# Mutating a nanobody against a DUF4440 domain-containing protein

The target is a DUF4440 domain-containing protein from Pseudomonadota: MNIDEPEALASLTEASDAYEAALQDNDLDKMDQLFWDDFRTTRFGVRENLHGIAEIREFRIQRPGGAPARDNLRRTITVFGPDHGHCAIEFRYRGNGALGRQTQMWVRLDGAWRVIGAHISLLPA

The starting nanobody, numbered sequentially along its chain: EVQLVESGGGLVQAGESLRLSCAASGSLAGLRIAGWYRQPPGKQREGVAAITKSDVTAYAESVKGRFAISKANAKNTVYLQMNSLRPEDTAVYYCKVVLGRRPYWGQGTQVTVSS

In silico complex, binder last:
Amino acid sequence: MNIDEPEALASLTEASDAYEAALQDNDLDKMDQLFWDDFRTTRFGVRENLHGIAEIREFRIQRPGGAPARDNLRRTITVFGPDHGHCAIEFRYRGNGALGRQTQMWVRLDGAWRVIGAHISLLPA
Amino acid sequence: EVQLVESGGGLVQAGESLRLSCAASGSLAGLRIAGWYRQPPGKQREGVAAITKSDVTAYAESVKGRFAISKANAKNTVYLQMNSLRPEDTAVYYCKVVLGRRPYWGQGTQVTVSS
Repeated sequence: MNIDEPEALASLTEASDAYEAALQDNDLDKMDQLFWDDFRTTRFGVRENLHGIAEIREFRIQRPGGAPARDNLRRTITVFGPDHGHCAIEFRYRGNGALGRQTQMWVRLDGAWRVIGAHISLLPA
Repeated sequence: EVQLVESGGGLVQAGESLRLSCAASGSLAGLRIAGWYRQPPGKQREGVAAITKSDVTAYAESVKGRFAISKANAKNTVYLQMNSLRPEDTAVYYCKVVLGRRPYWGQGTQVTVSS
């Protein structure tokens, strides 16, 4: 199994860039396009556990203004074979300085990268 | 259908540079990703470098800092600048582009690096 093969790494990095931009802009359609459209998709956030794409969509609709503004401090992307990847981000919220981390499992399905699981948490104060 | 023609290969001494070009017969406007691959003698083909439509790049560890991939969208051409060449870089180099969901490959160009 190849680790960090250039085509897979470059393409996942581009998808991750697109997701981070969509999150910053609260672009609901683009965030949804980058998530796996399936009942098995998970998103566990700071205050919620979301099971399946329907719950994730509803959560985003009900969150006017989107996620708090943040600065990404470090991003680590690793790909395993052509179609599996992991993205880890350490970040700081701009409003209150809270430090947090986000991990995402990505799969490439029919040539398109999709998040199948995401976890976001804060470090204790 | 798009045809890819590589050029710029040849015989060079270790430490020298080459620039490979991959000219497409049609537009790369639908490009999702382009890359260079190589097949060393007696070995499997391996990825060397890739560039996305948004110019995100990635490289094999063995070539980082020595090779640079680029593209000129107006010229429908992808490039690989190869600096500080080593004998282990000897291989047939292939260009690949993905337009939409469809991959296209060039015929390959030989690079031979002598000590």

Every structure and every effect on binding described here is a computer prediction, not a measurement.

## 1. What does Thr52Leu do?

In the nanobody's CDR2, Thr52 rests against target Ala10 and Glu14 and hydrogen-bonds to the glutamate. The mutant underperforms the starting design in silico by a wide margin. No reliable binding pose emerges, perhaps because leucine is bulkier and has no hydroxyl to offer Glu14.

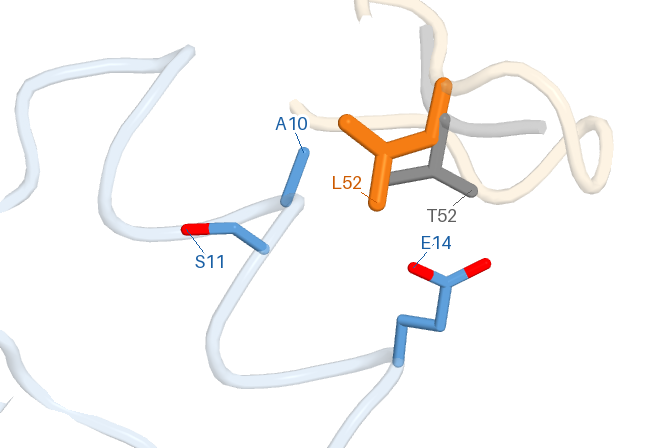
Thr52Leu near target Ala10, Ser11 and Glu14, with the old side chain gray, the new one orange and target residues blue. Here and below, any dashes link polar atoms that lie close in one sampled model; the description keeps to bonds found in a majority of the models.

## 2. How do Gly30Asn and Arg32Lys fare together?

Both lie in CDR1, where Gly30 has no lasting target contact and Arg32 only grazes target Gly111. This mutant is expected to be a stronger binder and becomes the working design. Neither new residue holds a steady contact in this prediction, so the gain is unexplained and cannot be assigned to either mutation.

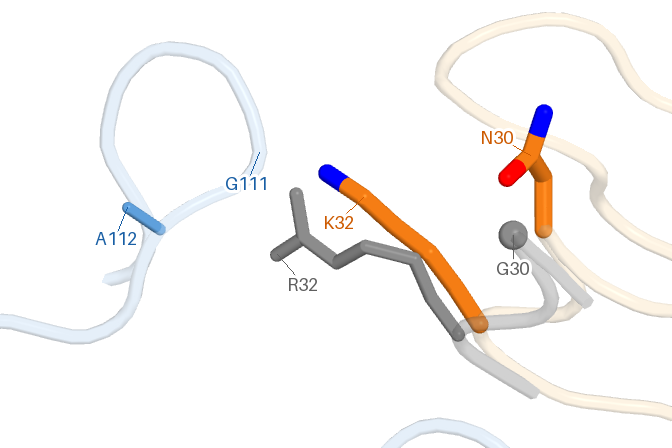
Arg32Lys and Gly30Asn, shown with target Gly111 and Ala112.

## 3. What happens with Ala50Thr?

The methyl group of CDR2's Ala50 sits against target Pro6 and Glu7. With threonine there, the nanobody is expected to be a much weaker binder than the working design. It finds no convincing pose, which suggests that a branched side chain does not fit so close to the target helix.

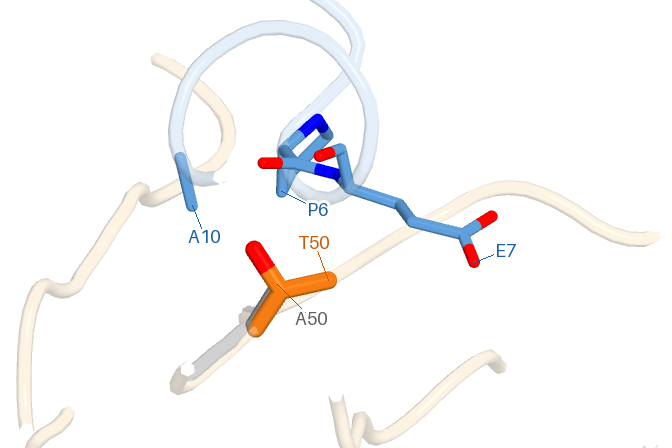
Ala50Thr laid onto the earlier pose, with target Pro6, Glu7 and Ala10.

## 4. What comes of pairing Thr52Asn with Lys53His?

Thr52 touches target Ala10 and hydrogen-bonds to Glu14, while its CDR2 neighbor Lys53 just brushes Glu14. In silico, the pair underperforms badly, and the nanobody cannot be placed with confidence. Asparagine can donate hydrogen bonds but may lack the shape that suits threonine to this spot. Losing lysine's positive charge near the glutamate could also contribute.

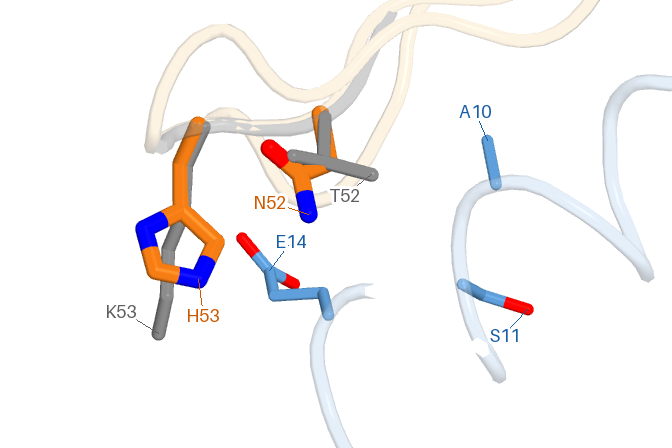
Thr52Asn and Lys53His laid onto the earlier pose, with target Ala10, Ser11 and Glu14.

## 5. How does Ser54Asn affect binding?

Ser54 in CDR2 lies against target Glu14 and makes two hydrogen bonds to it, one through the backbone. The mutant is expected to be a weaker binder. Asn54 still touches Glu14 and keeps one hydrogen bond, but the backbone bond is gone, which is the likely cost.

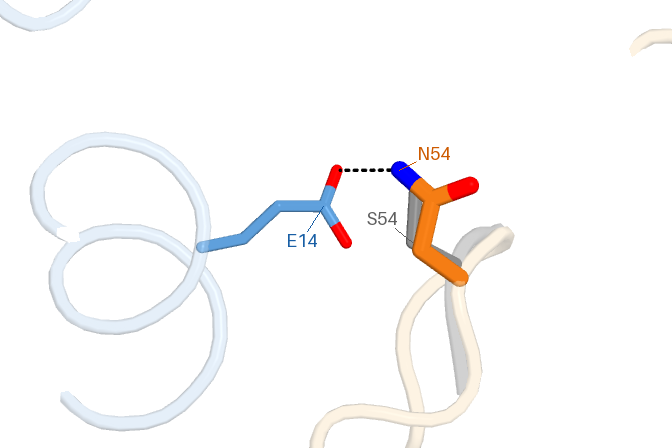
Ser54Asn beside target Glu14.

## 6. What is the effect of Tyr59Arg?

Tyr59, at the end of CDR2, makes only glancing contact with target Pro6. Arginine here underperforms the working design in silico. It grazes Pro6 just as tyrosine does, so the contacts do not explain the decline.

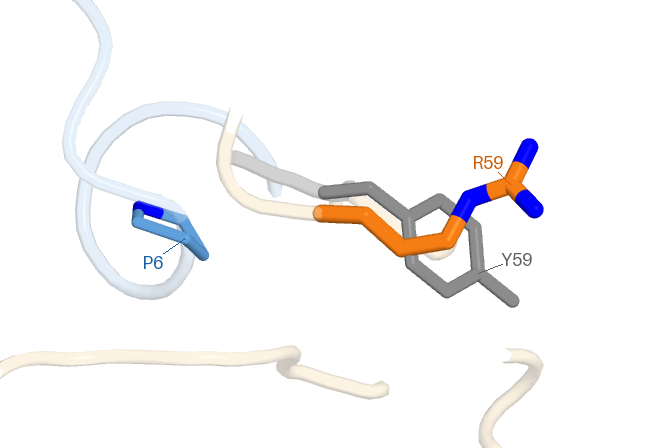
Tyr59Arg near target Pro6.

## 7. Where does Ala50Val lead?

Ala50 nestles against target Pro6 and Glu7. A far weaker binder is expected from this mutant. The nanobody adopts a different pose, with Val50 against target Phe39. Valine and threonine have similar shapes but differ in polarity, so their shared problem at position 50 is probably bulk.

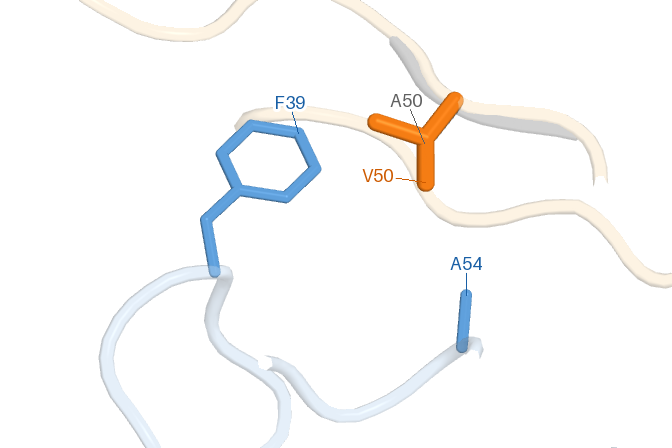
Ala50Val with the old binder laid onto the new pose, near target Phe39 and Ala54.

## 8. What if Ile33Met is combined with Ser54Arg?

Ile33 in CDR1 leans on target Glu7, and Ser54 is doubly hydrogen-bonded to target Glu14. The double mutant heavily underperforms in silico. Met33 still contacts Glu7, and Arg54 forms a salt bridge with Glu14, but both of serine's hydrogen bonds disappear. Losing the backbone bond may matter, as with Asn54, though the methionine could share the blame.

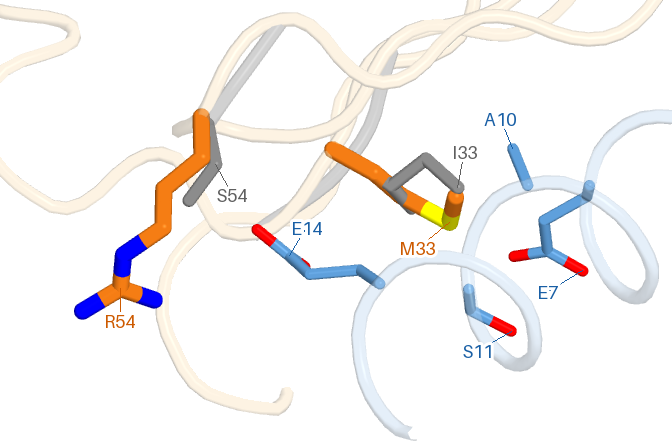
Ile33Met and Ser54Arg with target Glu7, Ala10, Ser11 and Glu14.

## 9. What does Thr57Tyr change?

Thr57 in CDR2 scarcely reaches target Ala10. Its tyrosine mutant is expected to be a weaker binder. The large ring adds nothing to that faint contact, and the interface offers no clear reason for the loss.

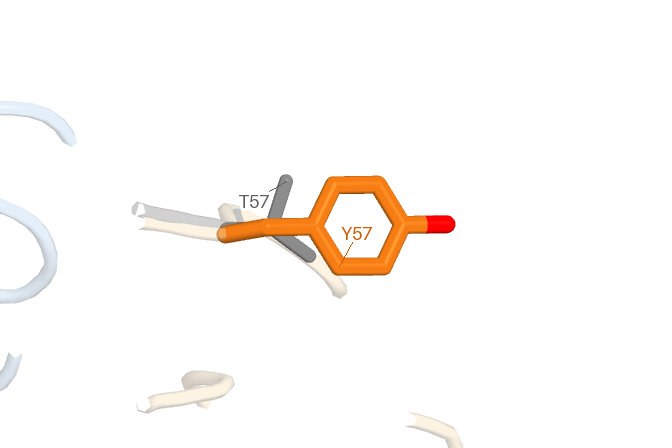
Thr57Tyr, with no target residue close enough to be drawn.

## 10. How does the nanobody respond to Ala58Tyr?

Ala58 in CDR2 fits against a nonpolar patch of the target helix formed by Pro6, Leu9 and Ala10. Here the mutant underperforms severely in silico, and no dependable pose is found. An aromatic ring is probably too large for a space that a methyl group already occupies.

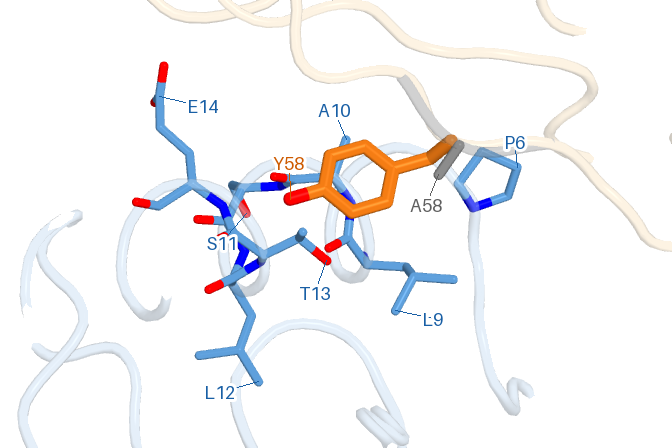
Ala58Tyr laid onto the earlier pose, with the target helix including Pro6, Leu9, Ala10 and Thr13.

## 11. What follows from Asp55Gly?

Asp55 sits in the CDR2 loop without any persistent target contact. The mutant outperforms in silico and takes over as the working design, keeping Asn30 and Lys32. Gly55 makes no steady contact either, so any benefit is presumably indirect. Glycine may ease the turn of the loop, and the mutation removes a negative charge from a loop facing the acidic Glu14.

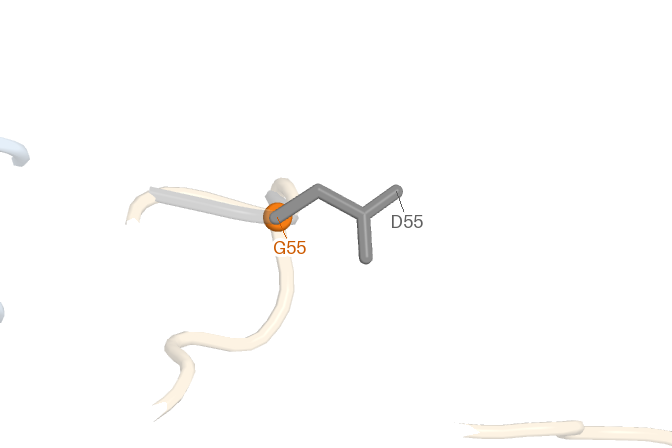
Asp55Gly, with no target residue near enough to show.

## 12. How do Ile33Tyr and Val56Ile perform as a pair?

Ile33 contacts target Glu7, while Val56 in CDR2 lies across target Ala10, Thr13 and Glu14. This combination is expected to be a much weaker binder. Ile56 keeps the same partners, and Tyr33 retains Glu7 while adding contact with target Ser11 and a hydrogen bond to target Arg108. More contacts need not mean a better fit: the extra bulk may strain the interface, though either mutation could be responsible.

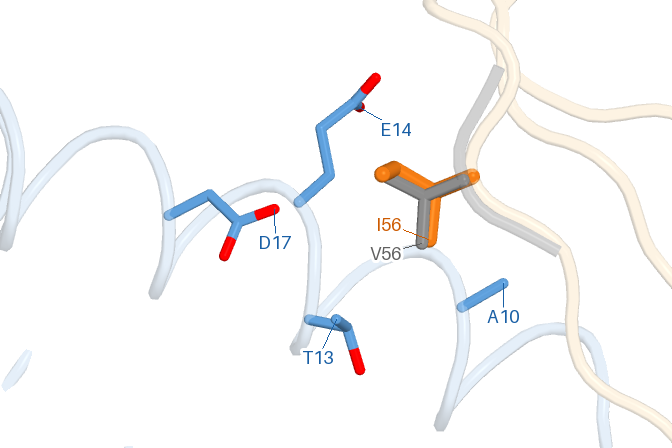
Val56Ile with target Ala10, Thr13, Glu14 and Asp17.

## 13. What is the result of Val98Thr?

Val98 in CDR3 has only a faint contact with target Glu7. With threonine, the nanobody is expected to be a stronger binder, and this mutation joins the working design. Thr98 has no steady target contact, so the reason is uncertain. A polar group may simply be more comfortable than a methyl near the charged glutamate.

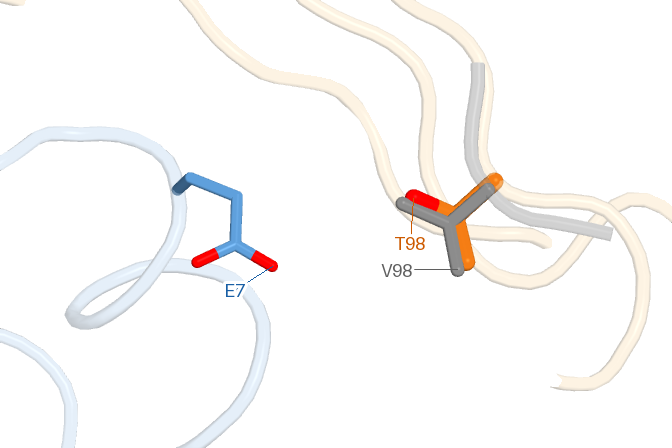
Val98Thr near target Glu7.

## 14. What happens when Ser54Phe accompanies Tyr59Leu?

Ser54 makes its two hydrogen bonds to target Glu14, and Tyr59 skims target Pro6. In silico the mutant performs about level with the working design, which stays as it is. Leu59 still skims Pro6, while Phe54 lies against Glu14 and preserves the backbone hydrogen bond. Asn54 and Arg54 both lose that bond, so it may matter more than serine's hydroxyl, although the two mutations here could be offsetting each other.

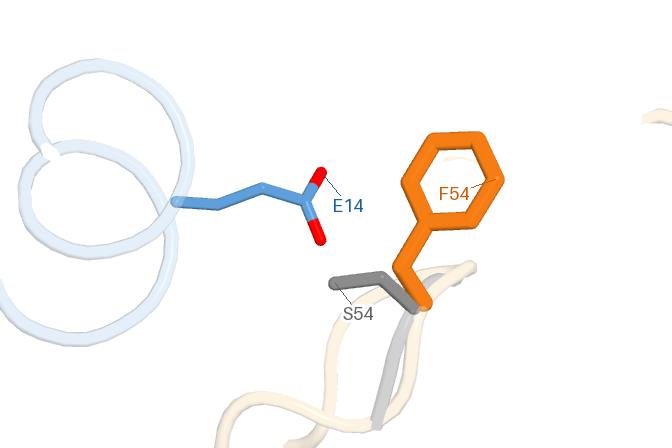
Ser54Phe beside target Glu14.

## 15. What does Ile33Asp do at the interface?

Ile33 presents a nonpolar side chain to target Glu7. The aspartate mutant underperforms in silico. It replaces that packing with a negative charge close to the glutamate's own, and the two probably repel.

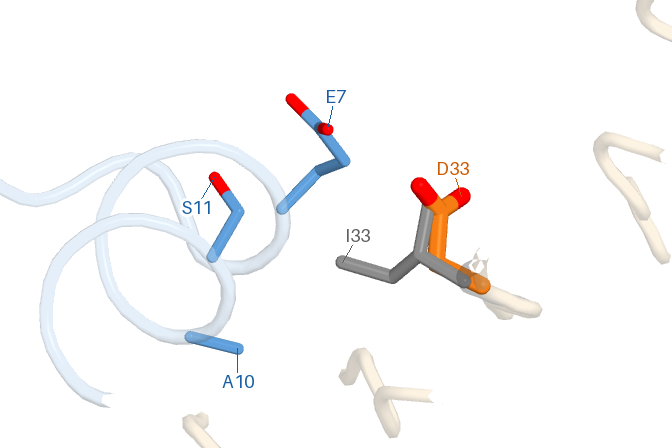
Ile33Asp with target Glu7, Ala10 and Ser11.

## 16. How does Arg101Ala turn out?

Arg101 in CDR3 reaches a target loop, where it rests on Asp110 and hydrogen-bonds to that residue's backbone. The mutant is expected to be a weaker binder. Ala101 has no lasting contact, presumably because it is too short to reach the loop and has no side-chain hydrogen-bond donor.

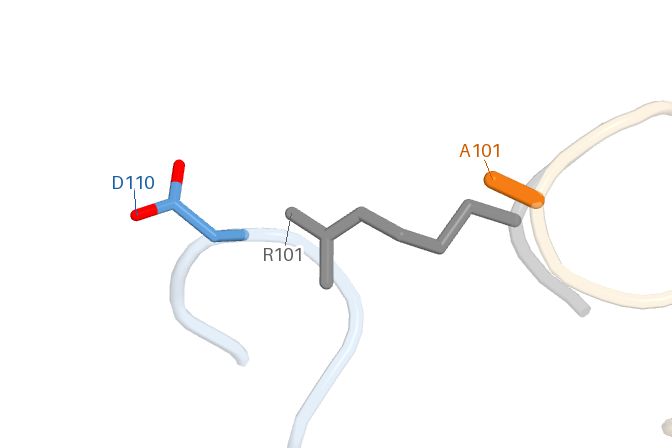
Arg101Ala near target Asp110.

## 17. What do Lys32Tyr and Ala58Ile do together?

In the current working design, Lys32 hydrogen-bonds to the backbone of target Gly111, and Ala58 sits on target Pro6, Leu9 and Ala10. Together the mutations underperform in silico. Tyr32 gives up the hydrogen bond and touches target Ser11 instead, while Ile58 keeps alanine's partners. Elsewhere, Val56 loses contact with target Glu14, and Arg101 comes close to the like-charged target Arg114. These changes suggest that the nanobody has shifted, but neither mutation can be singled out.

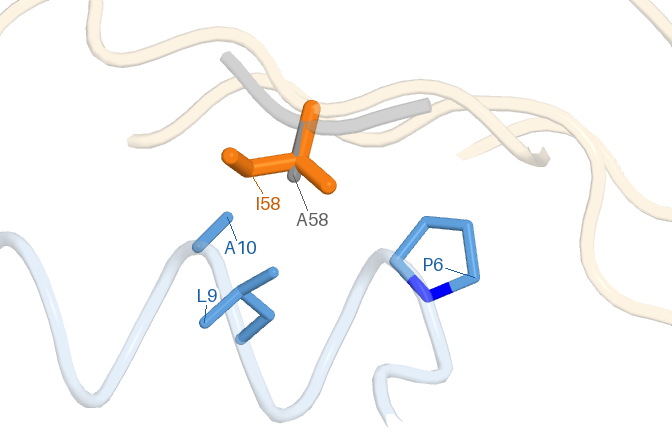
Ala58Ile with target Pro6, Leu9 and Ala10.

## 18. How does Tyr59His compare?

Tyr59 lies at the margin of the interface, lightly touching target Pro6. The mutant is expected to bind about as well as the working design and is not carried forward. His59 keeps the same slight contact. Histidine and leucine both seem acceptable here, whereas arginine, with its full positive charge, does not.

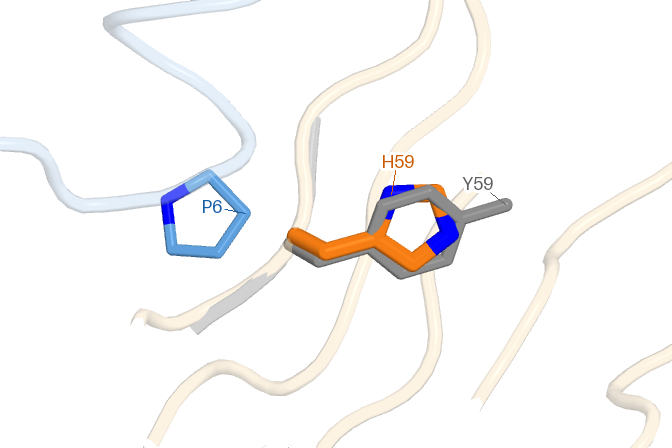
Tyr59His near target Pro6.

## Which design comes out on top?

The best design is mutant 13, which carries Gly30Asn, Arg32Lys, Asp55Gly and Val98Thr. It far outperforms the starting nanobody in silico, and its interface is predicted with confidence.

Its sequence: EVQLVESGGGLVQAGESLRLSCAASGSLANLKIAGWYRQPPGKQREGVAAITKSGVTAYAESVKGRFAISKANAKNTVYLQMNSLRPEDTAVYYCKVTLGRRPYWGQGTQVTVSS

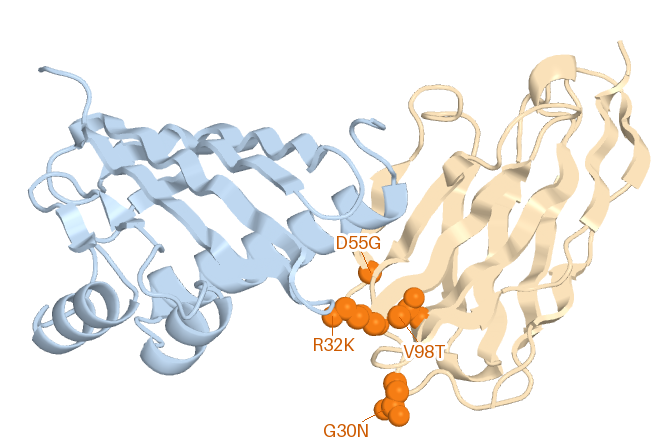
The final complex, with the target pale blue, the nanobody pale orange and the side chains that differ from the start shown as orange spheres.

## What does this target want from a binder?

The predictions favor a close fit of CDR2 against the target helix running from Pro6 to Glu14. Small side chains suit nanobody positions 50 and 58, with Ala50 against target Pro6 and Glu7, and Ala58 against Pro6, Leu9 and Ala10. Val56 covers target Ala10, Thr13 and Glu14. Glu14 calls for hydrogen bonds from a compact residue such as Thr52 and from the backbone at position 54, where the side chain seems more negotiable.

Outside CDR2, the predictions favor nonpolar Ile33 against target Glu7, with long, basic Lys32 and Arg101 reaching the target backbone at Gly111 and Asp110. They count against extra bulk at positions 50, 52 and 58, a negative charge beside Glu7, arginine at 59, tyrosine at 57, and loss of the backbone bond to Glu14. All the predicted gains come at positions with little or no target contact when mutated, so the approach they favor is to preserve the central contacts and vary the residues around them.